# Nanobody mutations against an Acaryochloris NUDIX domain-containing protein

The target was a NUDIX domain-containing protein from Acaryochloris.

Target sequence: MFSPKKSNPSDQSSEVPHYHEPDRTYQMGLDARLPTEVFSQALDHLVITCVDLVFSHQQQVLLAKRRTYPQKSWWVIGGRMIAGESPLQSAQRKAREEAGLAIATGRFHFMGVYSTCFAHRQQSPQDRGLHSLNLTYVVTLTAPEKQQLCLDPHEYQKWQWYSNREATLQLNASQVMDQLLLSLLDRVNSMQNTSGKIN

Starting nanobody, numbered sequentially: QVQLQESGGGLVQPGGSLRLSCAASGFTFTTIRESWVRQAPGEGREWVSTIFWSDGATYYADSVEGRFTIARDNVKNTLYLLMDSLKSDDTAVYYCARGVRKNPNSGEMYWGQGTQVTVSS

Here is the predicted structure of the unmutated complex.
Amino acid sequence: MFSPKKSNPSDQSSEVPHYHEPDRTYQMGLDARLPTEVFSQALDHLVITCVDLVFSHQQQVLLAKRRTYPQKSWWVIGGRMIAGESPLQSAQRKAREEAGLAIATGRFHFMGVYSTCFAHRQQSPQDRGLHSLNLTYVVTLTAPEKQQLCLDPHEYQKWQWYSNREATLQLNASQVMDQLLLSLLDRVNSMQNTSGKIN
Amino acid sequence: QVQLQESGGGLVQPGGSLRLSCAASGFTFTTIRESWVRQAPGEGREWVSTIFWSDGATYYADSVEGRFTIARDNVKNTLYLLMDSLKSDDTAVYYCARGVRKNPNSGEMYWGQGTQVTVSS
């Protein structure tokens, strides 16, 4: 006699839980990179899902100057999810790939989701842009992690840690994408001022 | 003043080998990581390999793992990419890049000019 195994949706203790259908294994995502031309055509028809990472330390946040579209300017760290990954698995992978940091999944705190239609994309034709849905996570780095951080050179030109005041001076609030970035930074600052979490 | 200079590219037959070098000069900032990145004709840039200065850890793209080796000579301030079992798909301009910490709150990437590798019969 077998007792049915309880499914425990809450063992996905993140704010964005991840589920697999029982009795089947989802297999897509292992070698799921599309050729550049096929991916460019897919962007005309699909909304893509990305993970964004906001690294913070002592009330500063990391911004980086991107080399590529979309948002070929100052922005946060991030990139596309791979099919089959949980959002936390994608966040952990992007932290490793983009910043060279091995961060346990329990350190990522979900901040929210943003839907963005970018006017330009890296894939030809670039002026068609792309539509993404961005799951945003915040991680407070330790001092050694801040010292070890080095962004991926083919994605980023440079990076700098900004206070909110410094970000306000760097960014142009009349530009809608800079408004979005400033809004994200304000939300991060609010989360940390309600305070008390020791990382 | 800060400079990265690649060398060692050229024409090679499939199955052949090359060693790329990247000589660095003028760096006074702390180096965090060094990387090789390549760009084939008509394609975007592709990360190839990275070495971290803190612990010497090395990482490779799936397309080159087992065939390429990244190495560093600290005395000569030179980064290497040893390429074995070359295939036509490896034809690209290869760039070295160095990520540095400029001060406690900022960092920057420096790039070389690239060296052409052509694999053909």

All structures and changes in binding described here were predicted by computation, and none was measured.

## CDR3 and the target strand around W159

The first mutant, N105→D + G107→L in the binder's CDR3, was predicted to bind far worse than the starting design. N105 had hydrogen-bonded to target K146 and paired backbones with W161, while G107 had paired with target W159. The mutant could not be placed reliably. Leucine may have crowded the strand pairing, although the aspartate could also have contributed.

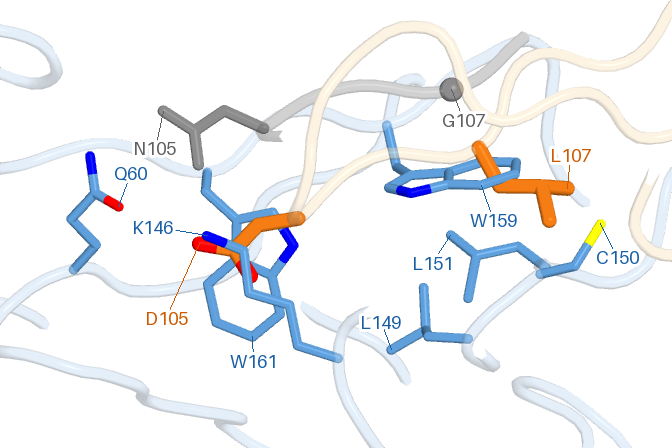
N105→D + G107→L laid onto the earlier pose near target K146, W159 and W161, with old side chains gray, new ones orange and target residues blue. Dashes in these pictures mark polar contacts in a single prediction; only those that persist from model to model count as bonds in the text.

The calculations put R33→Q + M109→P far below the start. In CDR1, R33 had hydrogen-bonded to the backbone of target C150. M109 had nestled among target C150, L151, P153 and W159 and paired backbones with Q157. No dependable complex emerged. Glutamine lacks arginine's reach and charge, and proline has no backbone NH, so either could have been responsible.

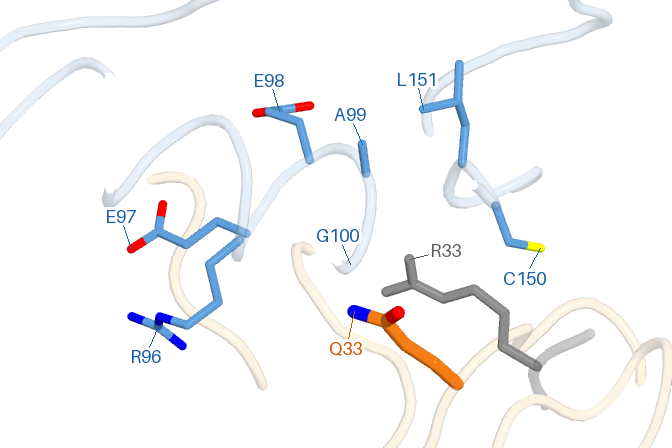
R33→Q beside target E97, C150 and L151.

A97→Y + G107→D was predicted to weaken binding severely. The binder's small A97 had rested against target P153, where a tyrosine might not fit, and position 107 again acquired a side chain next to target W159. With the mutant's placement uncertain, crowding at either site remained an inference.

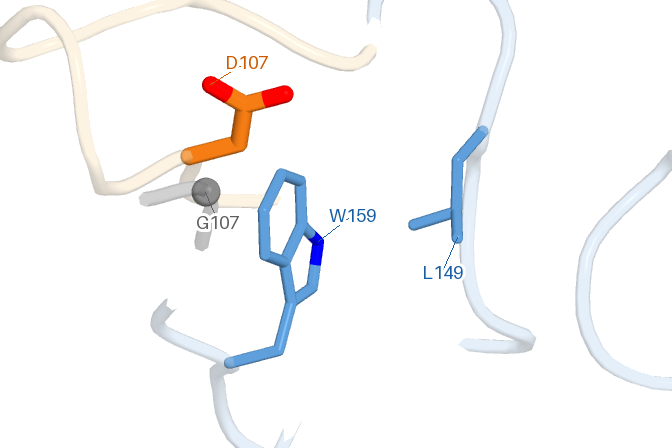
G107→D beside target L149 and W159.

For N105→T + G107→Y, the computed result was a large loss relative to the start. Threonine might not reach target K146 as asparagine had, and tyrosine put a ring where glycine had lain close to the target strand. No convincing binding mode was found.

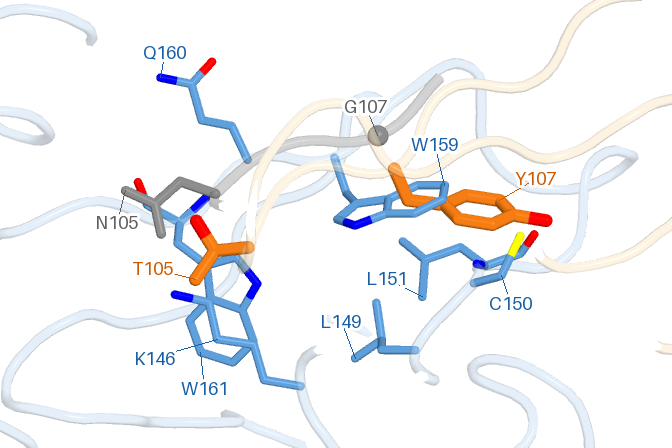
N105→T + G107→Y laid onto the earlier pose near target K146, W159 and W161.

Compared with the start, S106→M + G107→R showed a steep drop in predicted affinity. S106 had leaned on target Q160, but the new contacts could not be established. Leucine, aspartate, tyrosine and arginine at 107 had now fared alike despite their different chemistry. That suggested a need for glycine's small size or backbone freedom, though each came with a second mutation.

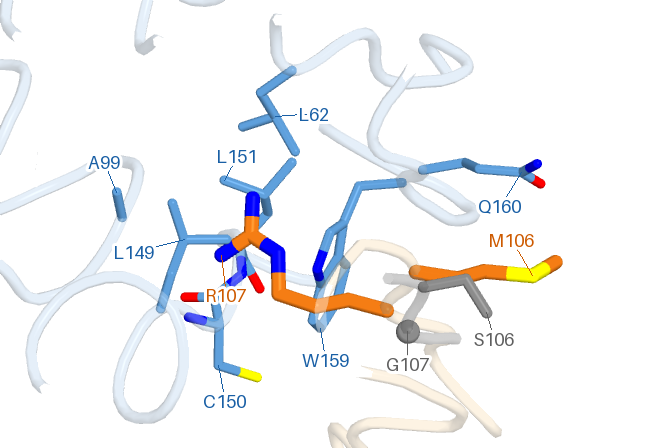
S106→M + G107→R laid onto the earlier pose near target L149, L151, W159 and Q160.

The S35→A + S106→Y mutant was expected to bind better than the start. Y106 kept the contact with target Q160 and also reached K158, plausibly because a broad ring can lie across both long side chains. A35, like the serine before it, only grazed target P153, and binder R33 gained a hydrogen bond to the backbone of target E97. Neither mutation could be credited alone, and both were carried forward.

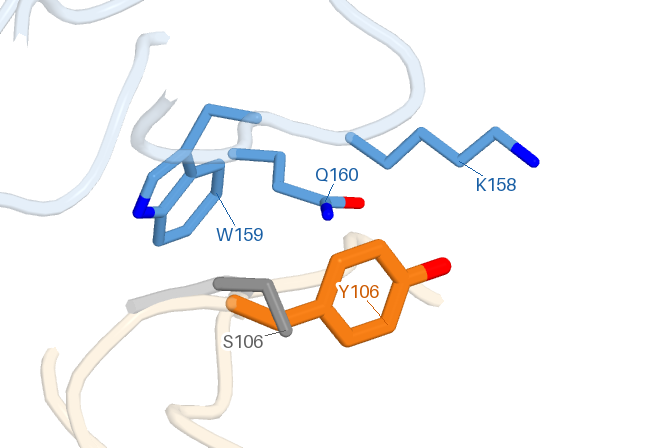
S106→Y beside target K158, W159 and Q160.

## The CDRs around target C150 and R96

Predicted affinity for I32→L + Y106→S was a large improvement over the best design so far. L32 lay against target C150 as isoleucine had, and the return to serine gave up the contact with target K158. Elsewhere, binder R33 reached target P153 and binder D55 formed a salt bridge with target R96. Leucine branches farther from the backbone and may have let the loops settle differently, but its effect was not isolated. This became the best design so far, carrying L32 and A35 with the original S106.

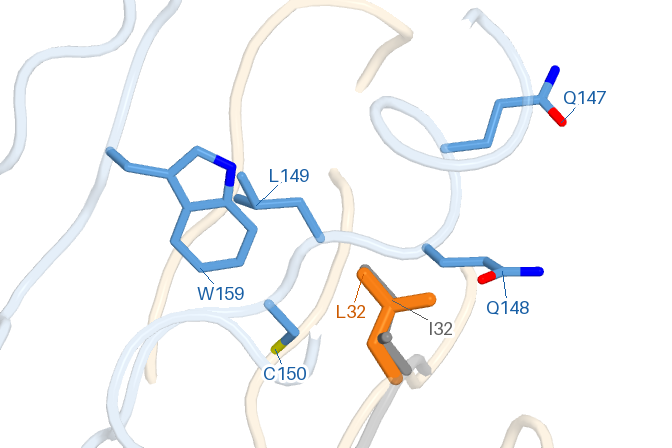
I32→L beside target Q148, L149 and C150.

Modelling placed A57→Y + P104→M far below that design. Y57 turned a marginal contact with target R96 into real packing, while M104, like the proline, only skimmed target K146 and W161 and also brushed Q147. These contacts did not explain the loss. Possibly the proline had been holding CDR3 in shape.

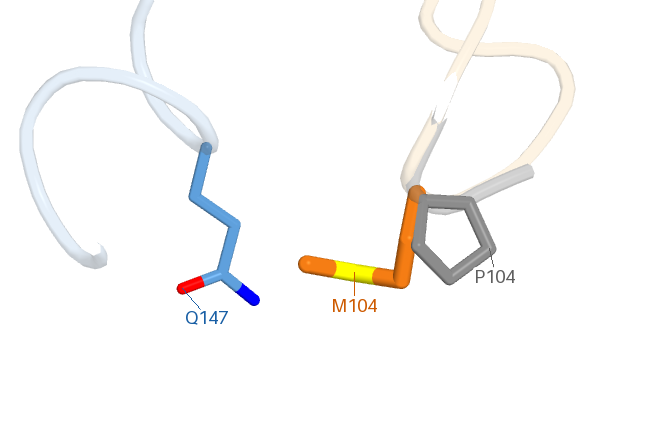
P104→M beside target Q147.

R33→D + Y59→W was predicted to weaken binding greatly. Binder R33 had donated hydrogen bonds to the backbones of target E97 and C150 and stretched along C150 to P153. Aspartate is short, negative and unable to serve as such a donor. Y59's hydrogen bond to target R96 was also at stake, and there was no trustworthy complex to inspect.

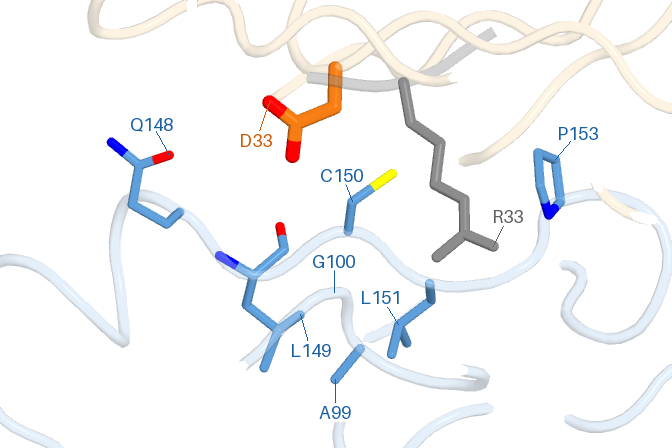
R33→D near target G100, C150, L151 and P153.

For T30→I + M109→A, the outcome was a large computed loss. T30 had made no lasting target contact, whereas M109 had fitted among target L151, P153, Q157 and W159. The mutant had no well-defined position on the target. Emptying that largely hydrophobic site seemed the likelier cause.

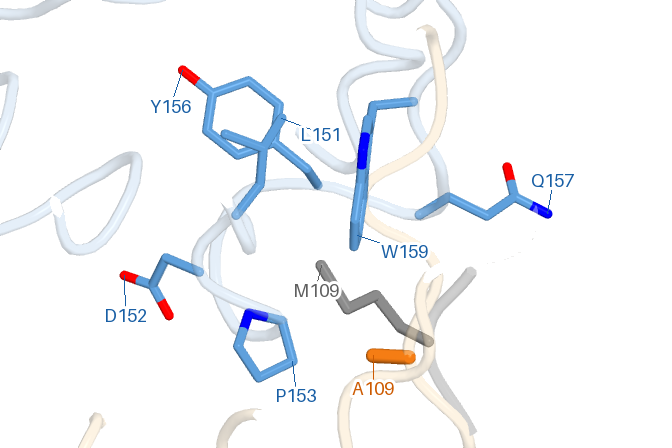
M109→A laid onto the earlier pose among target L151, P153, Y156 and W159.

Against the best design so far, R33→T + R101→G showed a major loss of predicted affinity. Both arginines had hydrogen-bonded to target backbone, R101 at Q147. Threonine probably could not span the same distance and glycine has no side chain, which would fit the lack of a reliable bound arrangement.

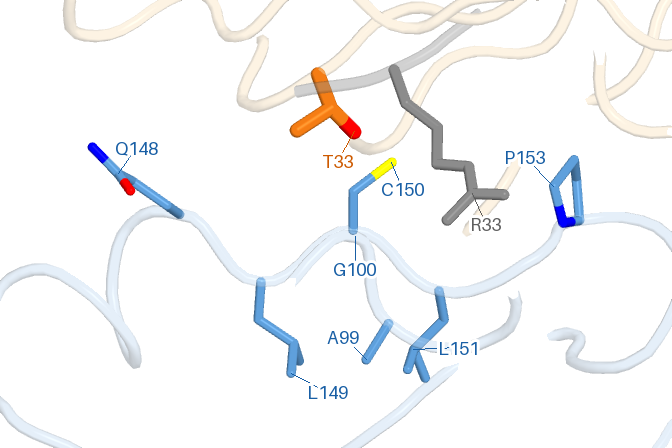
R33→T near target G100, C150 and P153.

## CDR2 at target G100 and CDR3 at target Q147

The F52→H + E108→Q mutant was expected to bind far less well. F52 had covered target G100, but H52 held no consistent contact, while Q108 kept glutamate's contact with target K158. Binder R33 also lost its hydrogen bond to target E97 and its packing against D152 and P153. A glycine leaves backbone exposed for a flat ring, and the smaller, more polar histidine may have covered it poorly. Losing the negative charge near K158 could also have mattered.

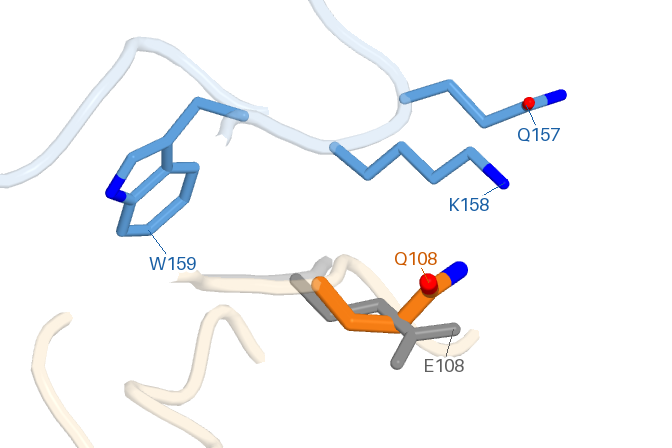
E108→Q beside target Q157, K158 and W159.

Predicted affinity for F52→K + A57→S was a decline from the best design so far. K52 merely brushed target G100, and S57 lost alanine's faint contact with target R96. The D55 salt bridge and Y59 hydrogen bond to that arginine disappeared too, as did binder R33's contact with target D152. The phenyl ring may therefore have helped position its neighbours.

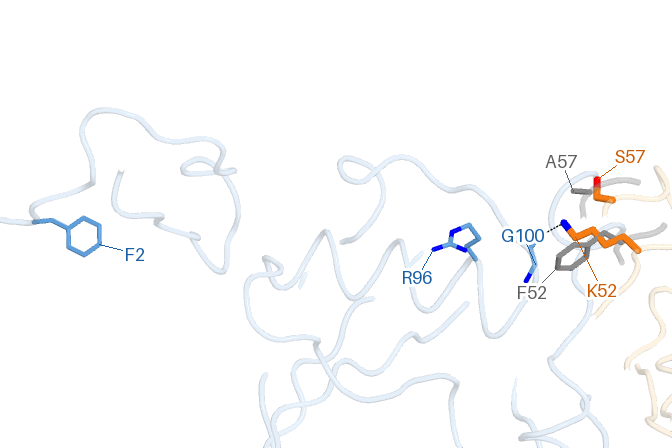
F52→K + A57→S near target F2, R96 and G100.

The calculations ranked Y59→F + R101→H above the best design so far. F59 still lay against target R96 without the hydroxyl's hydrogen bond. H101 kept the bond to the backbone of target Q147, added one to that of L149 and packed against W159, suggesting that a compact polar ring suited this site. Binder E108 lost its contact with target K158, and M109 its backbone bond with target Q157. Both mutations were kept, with their separate contributions unknown.

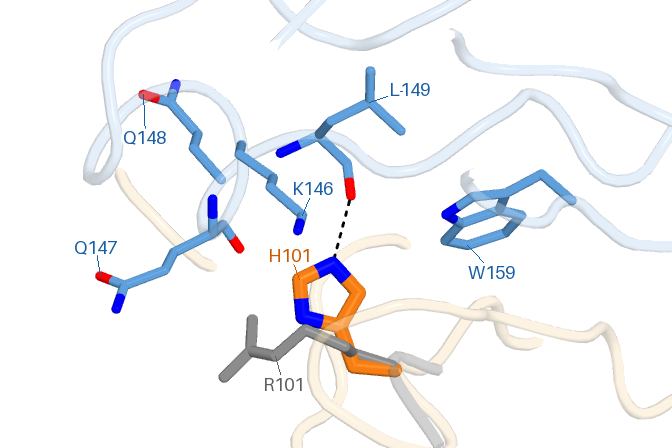
R101→H beside target Q147, L149 and W159.

F52→I + H101→R was predicted to weaken binding sharply. I52 did not maintain the ring's contacts with target R96 and G100, and R101 held target Q147 but not L149 or W159. Binder R33 gained a hydrogen bond to the backbone of target L151 and M109 regained its pairing with target Q157, apparently too little to replace the two rings.

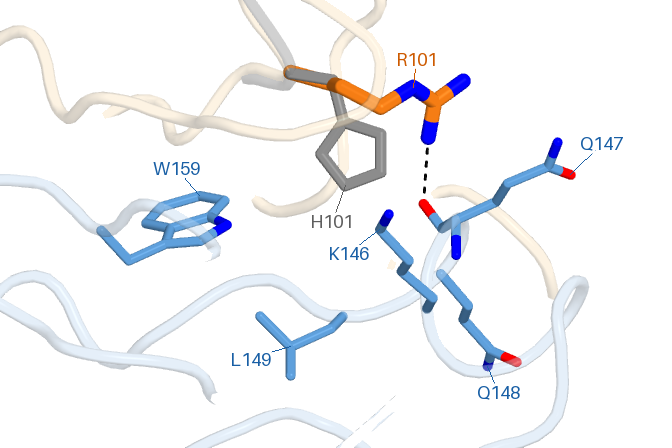
H101→R beside target Q147, L149 and W159.

For H101→K + N105→D, the modelled result was a large loss. K101 still touched target Q147, but it hydrogen-bonded to the backbone of K146 instead and no longer reached L149 or W159. D105 stayed paired with target W161 and formed a salt bridge with K146, and M109 again paired with target Q157. The new charge pair may have failed to offset the lost histidine contacts, or may have been costly itself, since charges must shed water to meet.

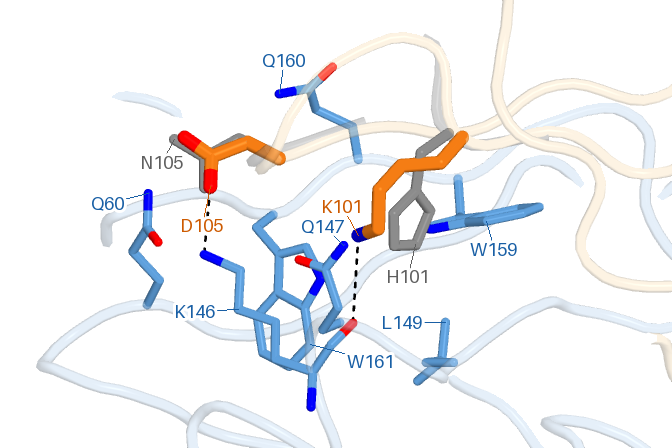
H101→K + N105→D near target K146, Q147, W159 and W161.

Relative to the best design so far, F52→K + M109→A showed a heavy loss of predicted affinity. It removed both the ring over target R96 and G100 and the methionine among target L151, P153, Y156 and W159. No credible placement remained, consistent with losing two hydrophobic supports at once.

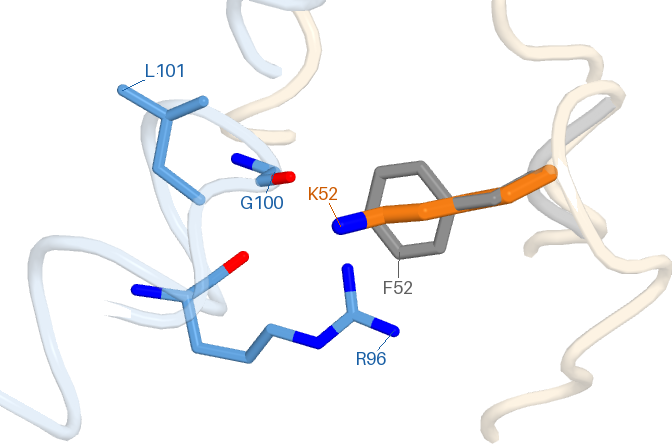
F52→K laid onto the earlier pose near target R96, G100 and L101.

## The whole interface

The best design overall carried I32→L + S35→A + Y59→F + R101→H. Its interface was confidently modelled, and it was predicted to bind far better than the start.

Final sequence: QVQLQESGGGLVQPGGSLRLSCAASGFTFTTLREAWVRQAPGEGREWVSTIFWSDGATFYADSVEGRFTIARDNVKNTLYLLMDSLKSDDTAVYYCARGVHKNPNSGEMYWGQGTQVTVSS

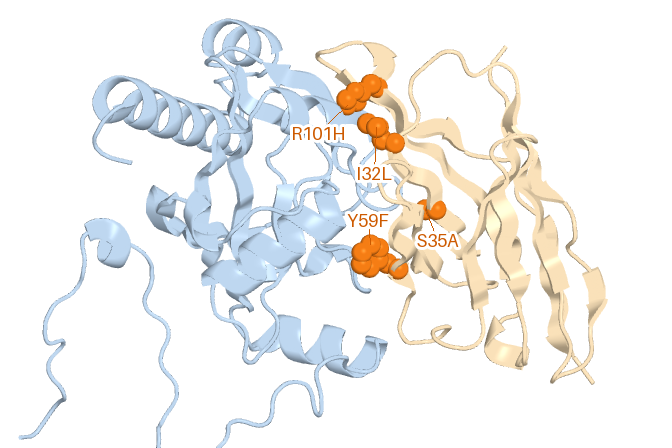
The final complex, with the target pale blue, the binder pale orange and side chains that differ from the start as orange spheres.

The predictions favored a CDR3 paired with the target strand at W159 and W161 through binder G107 and N105. Alongside it they favored a long hydrophobic M109 and a hydrogen-bonding histidine ring at 101. In CDR1, the preferred combination was L32 against target C150 and a long, positive R33 linking the backbones of target E97, E98 and C150. In CDR2, aromatic F52 and F59 and acidic D55 surrounded target R96, with F52 also covering G100. Framework V37, W47 and W111 packed around target P153 and H154 but were never varied.

The predictions argued against adding a side chain at binder position 107, shortening R33 or M109, or replacing F52, and less directly against a bulky residue at 97 or the loss of P104. Because the mutations came in pairs, the best-supported preferences were those that recurred with different partners: G107, R33, F52, M109 and H101.